# Fitting a nanobody to a DUF7673 surface

This site on a DUF7673 domain-containing protein poses a mixed chemical problem. Its largely helical surface sets aromatic and aliphatic side chains among charged and polar ones, so a binder must cover the greasy patches while offering partners to any polar groups it takes out of water. All structures and outcomes here are computed, not measured.

Target sequence: MEDRVRFALEKLLNVAHGDSGQSRRVANFILAWWNAEVHGGFDLTDLANLDRDVCEDMVTVFAWLAREEDVVYPDAYKPEIIQIIRRWRPHIEID

Starting nanobody: QVQLQESGGGLVQAGGSLRLSCTTSGFTSSLGFNSWFRQAPGEEREFVGAISSLGGSTDYADSVEGRFTISRDNAKNTFYLQMNSLKTEDTAVYYCARADLGSVVGYGPRDWDVWGQGTQVTVSS

In silico complex, binder last:
């Protein structure tokens, strides 16, 4: 993962740790990538309820992911994703 | 309250190098972003670069890419801007800034929550 994509992803992770409606929608995007079967998908109409910069970061990550030949997960950010799950999916058992 | 203080500014000849420091005091999370901006006389503050607190990933303005490097020392609560191959166009007041947990991080001054007071960098020919 190149630095530009890593920077976009780390910005999205930062937003998802907030407590706003935007934070929740960004968390949905991250968790759909992490494990959509357990955590649900991302509603594309939510793009209308996100700041432009957030949407551009999602596009950057999504475009990179779409070019990968193999299935990849953001495993390097597992501790941060666990905190996102605790906040936005409090009834899901972790690990 | 989070406070930021720049240091290390000064006069340097074109082609030279200078290292700026930004020291953070007060509570900060392990997440968030720190950035450098600069402002020449009569200009608006312009983005120079940023570093993520999380993974240390960086992004830079095109005008400084390859010449400037942002790094951090977590033990000292300090971030650095290493400026190499300086040009007279780099003359400005340099500011550090922080965007905290939950913030949308962008390239404009309005996207950043906390600012330092600035340090002058003057590049002479």
């Amino acid at each position: 993962m190149e630095d530009r994509v890593r920077f976009a992803l780390e910005k999205l992770l930062n937003v998802a740790h907030g407590d706003s409606g935007q934070s929740r929608r960004v968390a949905n995007f991250i968790l759909a990538w992490w494990n959509a079967e357990v955590h649900g998908g991302f509603d594309l109409t939510d793009l209308a309820n996100l700041d432009r910069d957030v949407c551009e970061d999602m596009v950057t990550v999504f475009a990179w992911l779409a070019r990968e030949e193999d299935v990849v997960y953001p495993d390097a950010y597992k501790p941060e994703i666990i905190q996102i799950i605790r906040r936005w999916r409090p009834h899901i058992e972790i690990d | 309250q989070v406070q930021l203080q720049e240091s290390g500014g000064g006069l340097v000849q074109a082609g030279g190098s200078l290292r700026l420091s930004c020291t953070t005091s007060g509570f900060t999370s392990s997440l968030g972003f720190n950035s450098w901006f600069r402002q020449a006389p009569g200009e608006e503050r312009e983005f120079v670069g940023a570093i993520s607190s999380l993974g240390g990933s960086t992004d830079y303005a095109d005008s400084v890419e390859g010449r400037f490097t942002i790094s951090r020392d977590n033990a000292k609560n300090t971030f650095y801007l290493q400026m190499n191959s300086l040009k007279t166009e780099d003359t400005a007041v340099y500011y550090c800034a922080r965007a905290d947990l939950g913030s949308v991080v962008g390239y404009g001054p309005r996207d950043w929550d906390v600012w330092g007071q600035g340090t002058q960098v003057t590049v002479s020919s």

Numbering runs sequentially along each chain rather than by an antibody scheme. The nanobody uses all three binding loops: CDR1 lies over the target stretch from Phe7 to His17, CDR2 meets Arg6, Phe7, Glu10, Tyr77 and Glu80, and CDR3 reaches Lys11, Asn14, His17, Asp53 and Val54.

Every change is made in the binder. Each round builds on, and is compared with, the reference: the best design so far, initially the starting nanobody.

## Round 1: Asp100Leu

Asp100 in CDR3 hydrogen-bonds to target Asn14 through its backbone. With leucine here, the design ranks about the same, and the change is not kept. The bond survives, as it can when the side chain takes no part in it.

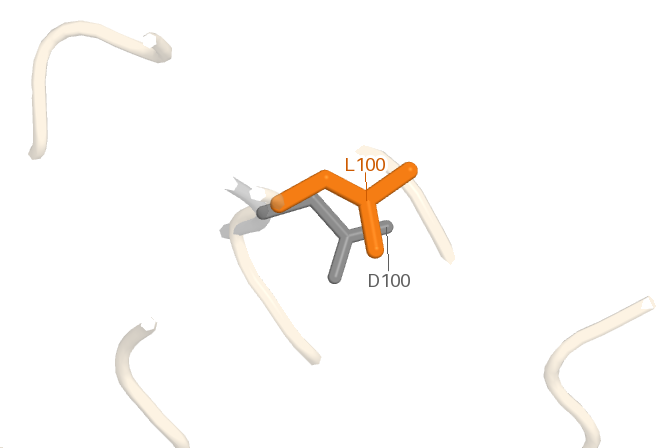
Asp100Leu, with the old side chain gray and the new one orange; target residues, blue in close-ups, are too distant to appear here. Dashes in these pictures mark polar contacts in a single prediction; the text goes by what most predictions agree on, which may be fewer bonds.

## Round 2: Gly56Glu + Val105Asp

Gly56 in CDR2 only grazes target Glu10, while Val105 in CDR3 rests against target Lys11. The pair ranks far worse, and the model cannot place the binder reliably. Repulsion between the new glutamate and Glu10 is plausible, as is lost packing at Lys11, but their effects cannot be separated.

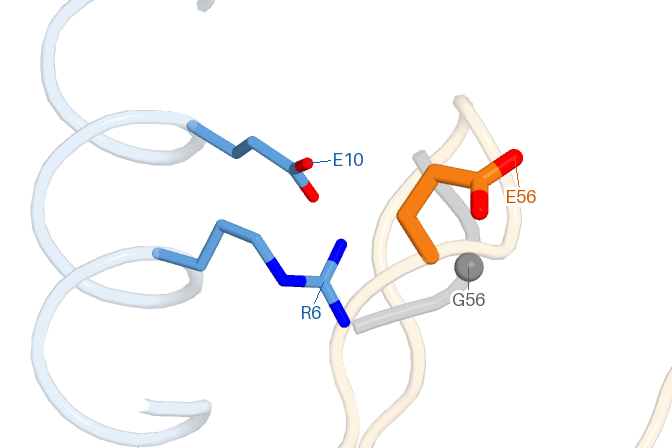
Gly56Glu, overlaid on the reference pose beside target Arg6 and Glu10.

## Round 3: Phe33Tyr + Gly56Met

Phe33 in CDR1 nestles among target Phe7, Glu10, Lys11 and Asn14, and Gly56 sits at the fringe of Glu10. By the model, this variant is far less likely to bind. No dependable complex emerges. The added hydroxyl may not fit, or CDR2 may need glycine's flexibility.

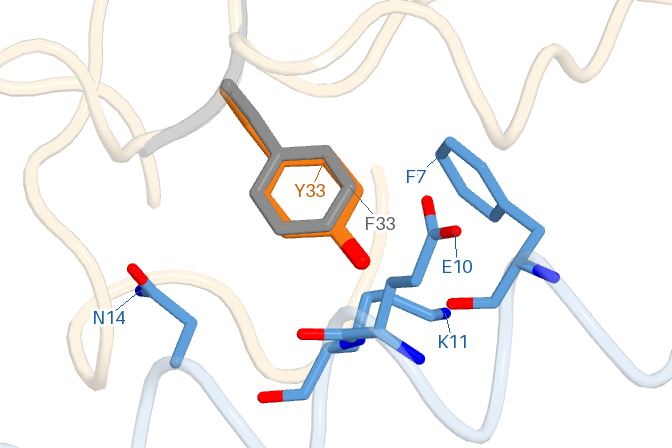
Phe33Tyr, overlaid on the reference pose among target Phe7, Glu10, Lys11 and Asn14.

## Round 4: Ser57Met

Ser57 in CDR2 lies against target Arg6 and Phe7 and hydrogen-bonds to Glu10. Methionine is expected to hurt, and it leaves the binding geometry uncertain. A likely cost is losing serine's hydroxyl with no polar contact in exchange.

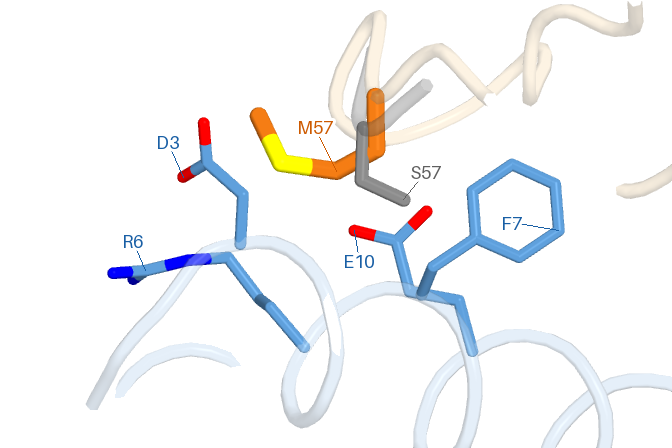
Ser57Met with target Asp3, Arg6, Phe7 and Glu10.

## Round 5: Ser57Arg + Gly102Leu

The same serine, partner to target Glu10, is replaced together with CDR3's Gly102, which bonds backbone to backbone with target Asn14. The result is far inferior by the score, with no trustworthy structure to inspect. Both changes put bulk where a small residue approaches the target closely, so either could cause crowding.

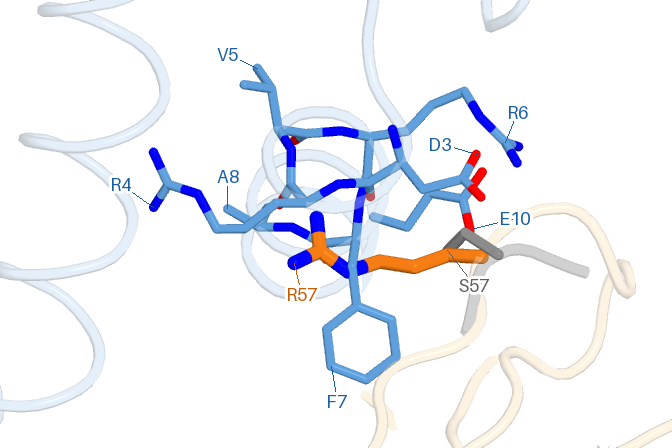
Ser57Arg, overlaid on the reference pose near target residues including Asp3, Arg6, Phe7 and Glu10.

## Round 6: Phe33Asp

This change removes the ring that contacts target Phe7, Glu10, Lys11 and Asn14. It ranks far worse, and the binder finds no convincing placement. Aspartate probably cannot reproduce the ring's broad packing, and it would bring a negative charge near Glu10. The starting nanobody remains the reference.

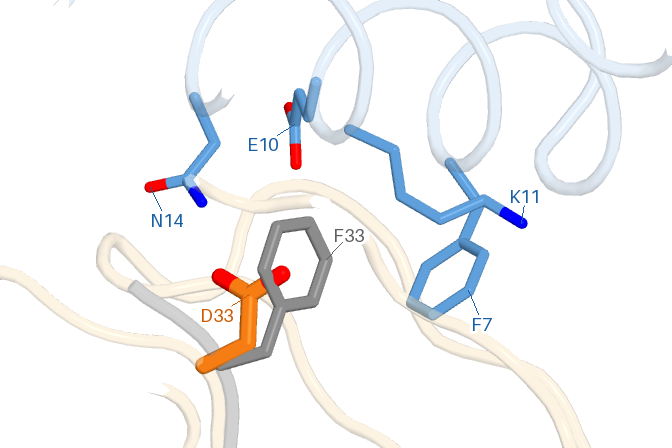
Phe33Asp, overlaid on the reference pose with target Phe7, Glu10, Lys11 and Asn14.

## Round 7: Ser103Thr + Asp111His

In CDR3, Ser103 makes a backbone hydrogen bond to target Asn14, and Asp111 sits close to target Asp53, another negative charge. Together the changes rank better, and this design becomes the reference.

Thr103 keeps the backbone bond, while His111 now hydrogen-bonds to Asp53. Turning a repulsion into an attraction is the most visible explanation, although neither change is tested alone and threonine may contribute.

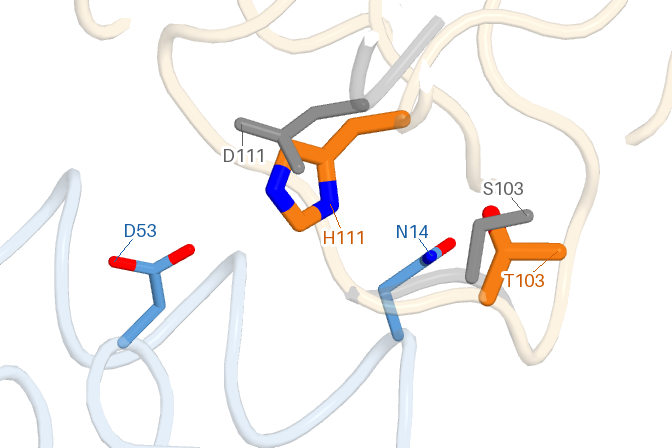
Ser103Thr + Asp111His with target Asn14 and Asp53.

## Round 8: Gly106Arg

Gly106 in CDR3 has only a glancing contact with target Asp53. Arginine makes binding less likely, by the model, even though it lies against both Asp51 and Asp53 and forms salt bridges with them. These contacts do not explain the result. Perhaps the loop needs glycine, or stripping water from the charges costs more than pairing them returns.

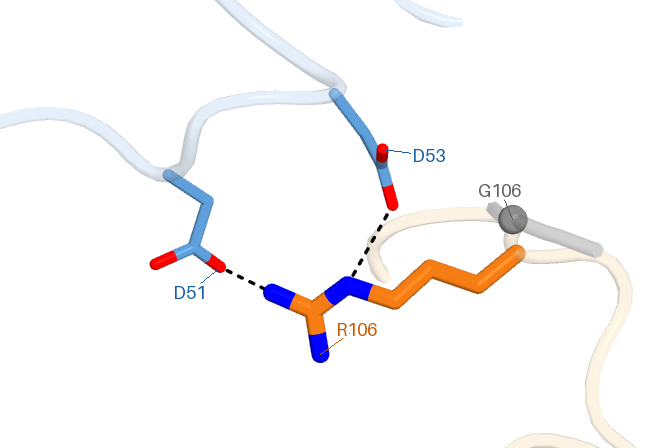
Gly106Arg with target Asp51 and Asp53.

## Round 9: Gly55Tyr

The backbone of Gly55 in CDR2 hydrogen-bonds to target Glu10. Tyrosine leaves the ranking essentially level and is not adopted.

Its ring meets target Glu10, Tyr77 and Glu80, with hydrogen bonds to Glu80 and the Ala76 backbone. However, the original bond disappears, binder Ser52 and Leu54 lose their packing against Glu10, and Ser57 loses target Phe7. Gains and losses appear to cancel.

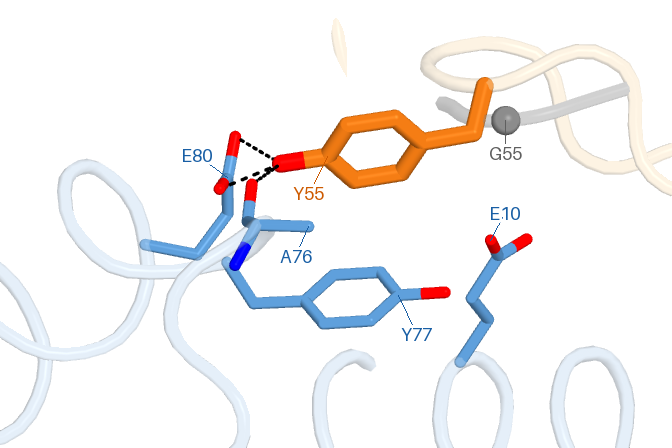
Gly55Tyr with target Glu10, Ala76, Tyr77 and Glu80.

## Round 10: Ser57Met

In the current reference, Ser57 still touches target Arg6 and Phe7 and bonds to Glu10. Methionine again ranks worse, this time with interpretable contacts. It reaches Asp3, Arg6 and Phe7 but makes no hydrogen bond. Binder Ala50 also loses its packing with Phe7, and Ser52 and Leu54 lose theirs with Glu10, suggesting that the loop sits less snugly.

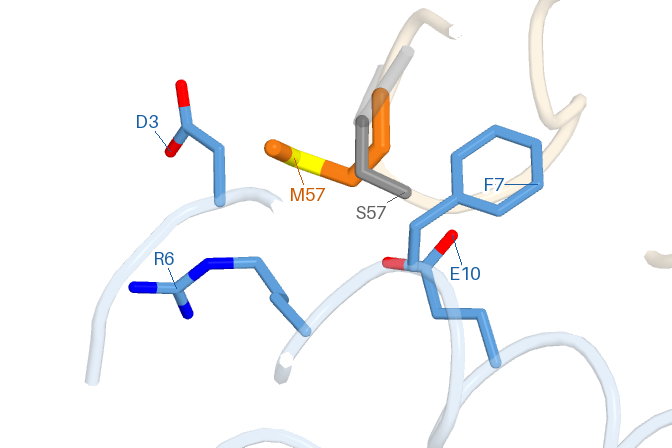
Ser57Met beside target Asp3, Arg6, Phe7 and Glu10.

## Round 11: Ser57Tyr + Val105Ile

Both Ser57, bonded to target Glu10, and Val105, against target Lys11, become larger. By the score the variant is about equal, so the reference stands.

Tyr57 spreads over Asp3, Arg6, Phe7 and Glu10 and hydrogen-bonds to Arg6 instead. Ile105 stays on Lys11, and binder Val104 gains contact with target Val15. Bulk at position 57 is thus tolerable in this pairing, possibly because new contacts repay the lost bond.

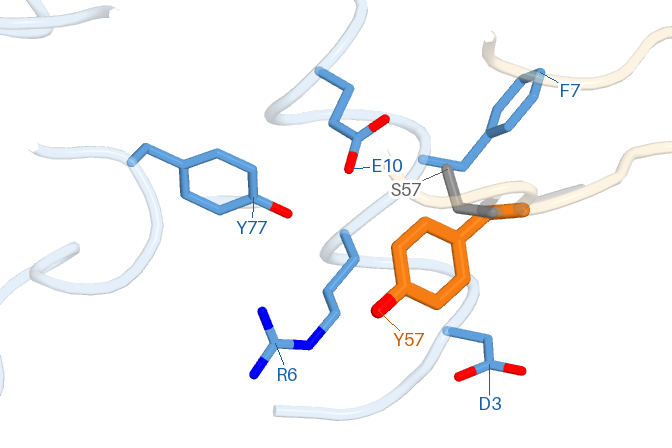
Ser57Tyr with target Asp3, Arg6, Phe7, Glu10 and Tyr77.

## Round 12: Gly56Ile

Gly56, which only brushes target Glu10, now changes alone. Isoleucine is inferior by the score. It adds no real contact, and neighboring Gly55 loses its backbone bond to Glu10. Glycine may allow a loop shape that residues with side chains adopt less easily.

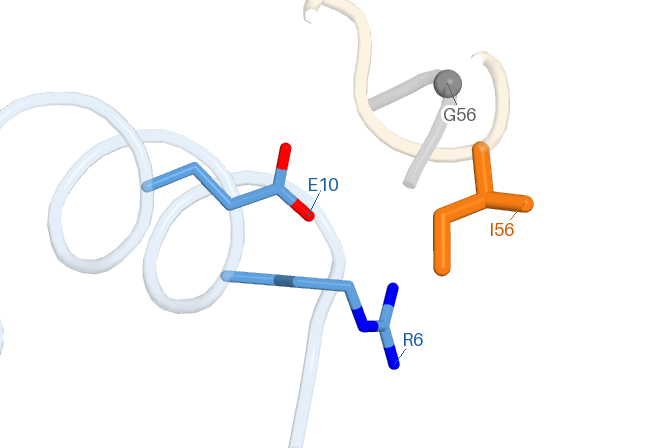
Gly56Ile with target Arg6 and Glu10.

## Round 13: Ala50Phe

Ala50 in CDR2 sets its methyl group against target Phe7. Phenylalanine is expected to hurt badly, and the prediction yields no reliable arrangement of the chains. Aromatic rings can stack favorably, but there is probably too little room for another here.

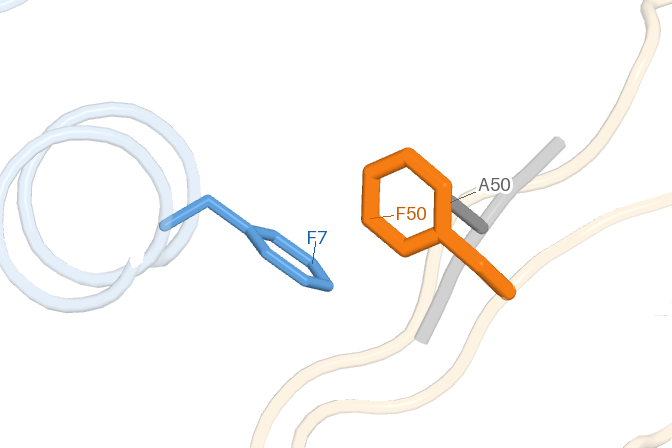
Ala50Phe with target Phe7.

## Round 14: Asp59Tyr

Asp59 in CDR2 also borders target Phe7. The tyrosine variant ranks worse, although it still lies against that ring. The contacts offer no clear reason.

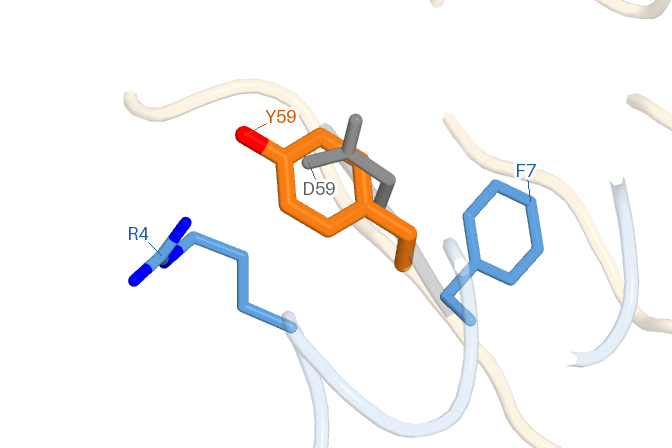
Asp59Tyr with target Arg4 and Phe7.

## Round 15: Leu101Val

In the reference, Leu101 of CDR3 leans on target Asn14 and His17. Shortening it to valine makes binding more likely, by the model, and the change is carried forward. Val101 retains His17 but no longer presses against Asn14. A smaller side chain may let the surrounding backbone settle more comfortably around that asparagine.

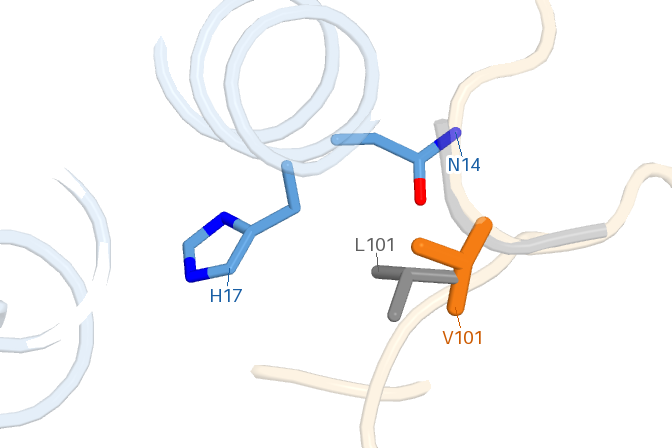
Leu101Val with target Asn14 and His17.

## Round 16: Asp100Leu

Asp100, now next to Val101, still bonds to target Asn14 through its backbone. This time leucine is superior by the score and joins the reference.

The backbone bond is unchanged, so direct contacts do not account for the gain. The same change is neutral in round 1, which suggests that its value depends on the CDR3 changes adopted since, perhaps through the loop's own packing or charge.

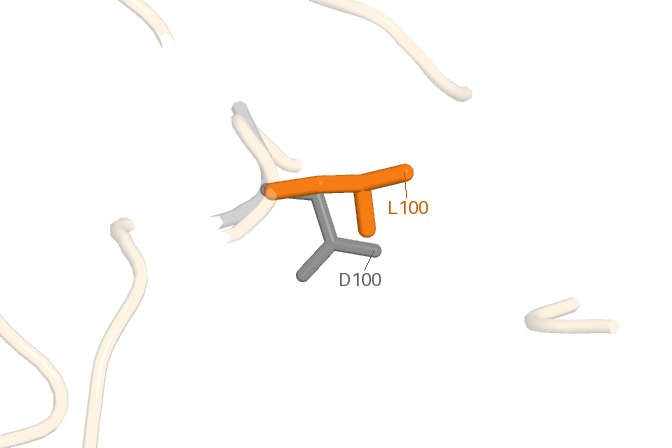
Asp100Leu, with no target residue near enough to be drawn.

## Round 17: Leu54Arg + Ser57Asn

Leu54 in CDR2 lies against target Tyr77 and Glu80, while Ser57 touches Arg6 and Phe7 and bonds to Glu10. The combination ranks far worse.

Yet Arg54 keeps leucine's partners, adding a salt bridge to Glu80 and a hydrogen bond to the target's Ala76 backbone, and Asn57 preserves serine's contacts. The visible loss is the backbone bond from binder Gly55 to Arg6. That may signal a strained loop, but it hardly explains so large a drop, and neither change can be singled out.

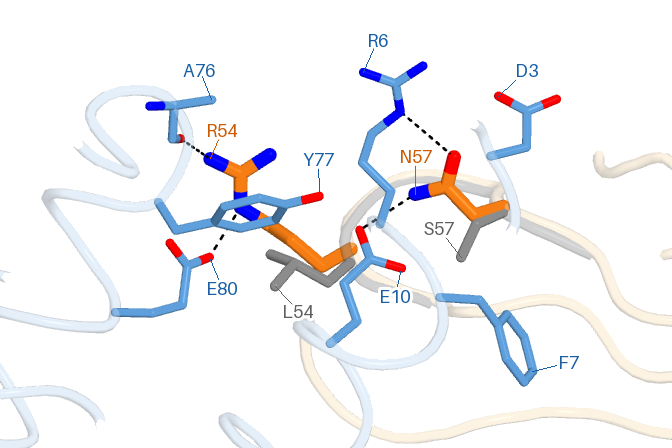
Leu54Arg + Ser57Asn with target residues including Arg6, Glu10, Ala76, Tyr77 and Glu80.

## Round 18: Val101Ala

Val101 contacts target His17. Trimmed to alanine, the design is about as likely to bind, by the model, and valine stays. Ala101 gives up His17 and merely skims Asn14, while binder Leu54 picks up target Leu13. Either the His17 contact matters little or the distant gain offsets its loss.

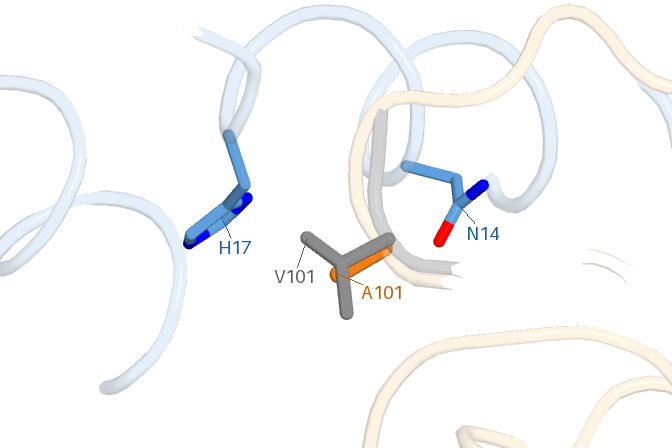
Val101Ala with target Asn14 and His17.

## Round 19: Leu31Lys + Phe33His

In CDR1, Leu31 rests on target His17, and Phe33 sits among Phe7, Glu10, Lys11 and Asn14. These changes are expected to hurt greatly, and no credible binding mode is found. Both make a hydrophobic contact residue more polar, which may undermine the loop's packing, though their shares are unknown.

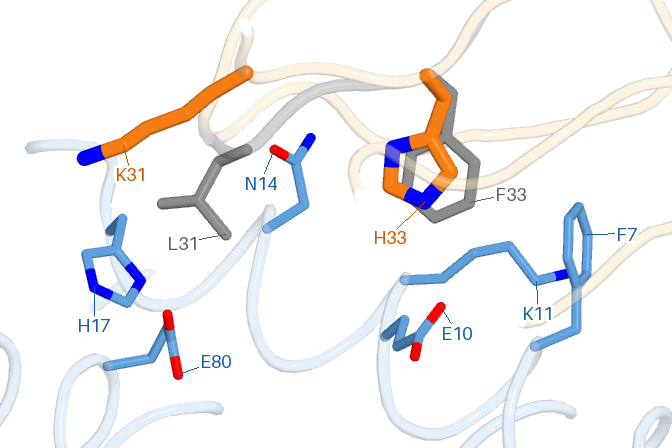
Leu31Lys + Phe33His, overlaid on the reference pose near target residues including Phe7, Asn14 and His17.

## The final design: Asp100Leu + Leu101Val + Ser103Thr + Asp111His

The best design is the reference established in round 16. It ranks far better than the start, its predicted interface is confident, and all its changes lie in CDR3.

Final sequence: QVQLQESGGGLVQAGGSLRLSCTTSGFTSSLGFNSWFRQAPGEEREFVGAISSLGGSTDYADSVEGRFTISRDNAKNTFYLQMNSLKTEDTAVYYCARALVGTVVGYGPRHWDVWGQGTQVTVSS

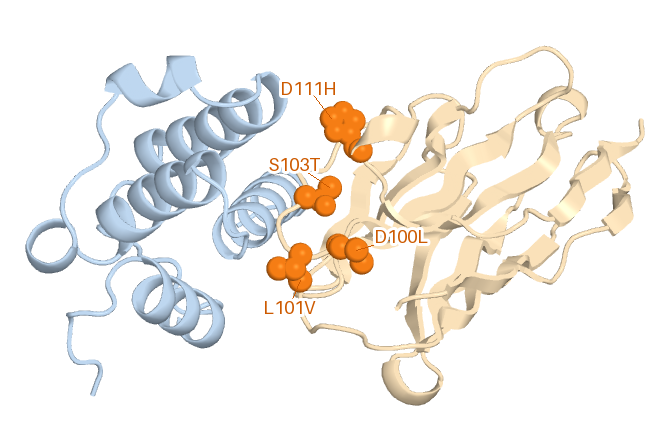
The final complex, with the target pale blue, the binder pale orange and the side chains that differ from the start as orange spheres.

## What this target wants from a binder

The predictions favor a binder that surrounds target Asn14 with backbone hydrogen bonds, here from positions 32, 100, 102 and 103. Beside them, they favor phenylalanine at 33, since every variant replacing it ranks far worse, and a small residue at 50 against target Phe7. Binder Leu31, Leu54, Val104 and Val105 supply further nonpolar contacts.

Around target Glu10, the preferred CDR2 is compact, with Ser52, Gly55 and Ser57 making hydrogen bonds and glycine at 56. Tyrosine at 55, or at 57 alongside Ile105, is tolerated without gain. In CDR3, the favored combination is leucine at 100, a short nonpolar side chain at 101, threonine at 103 and a nonacidic hydrogen-bonding residue at 111 facing target Asp53.

The predictions argue against aspartate at 33, bulk at 50 or 56, methionine at 57 and tyrosine at 59. They also caution against trusting salt bridges alone: the designs with Arg54 or Arg106 form them and still rank worse.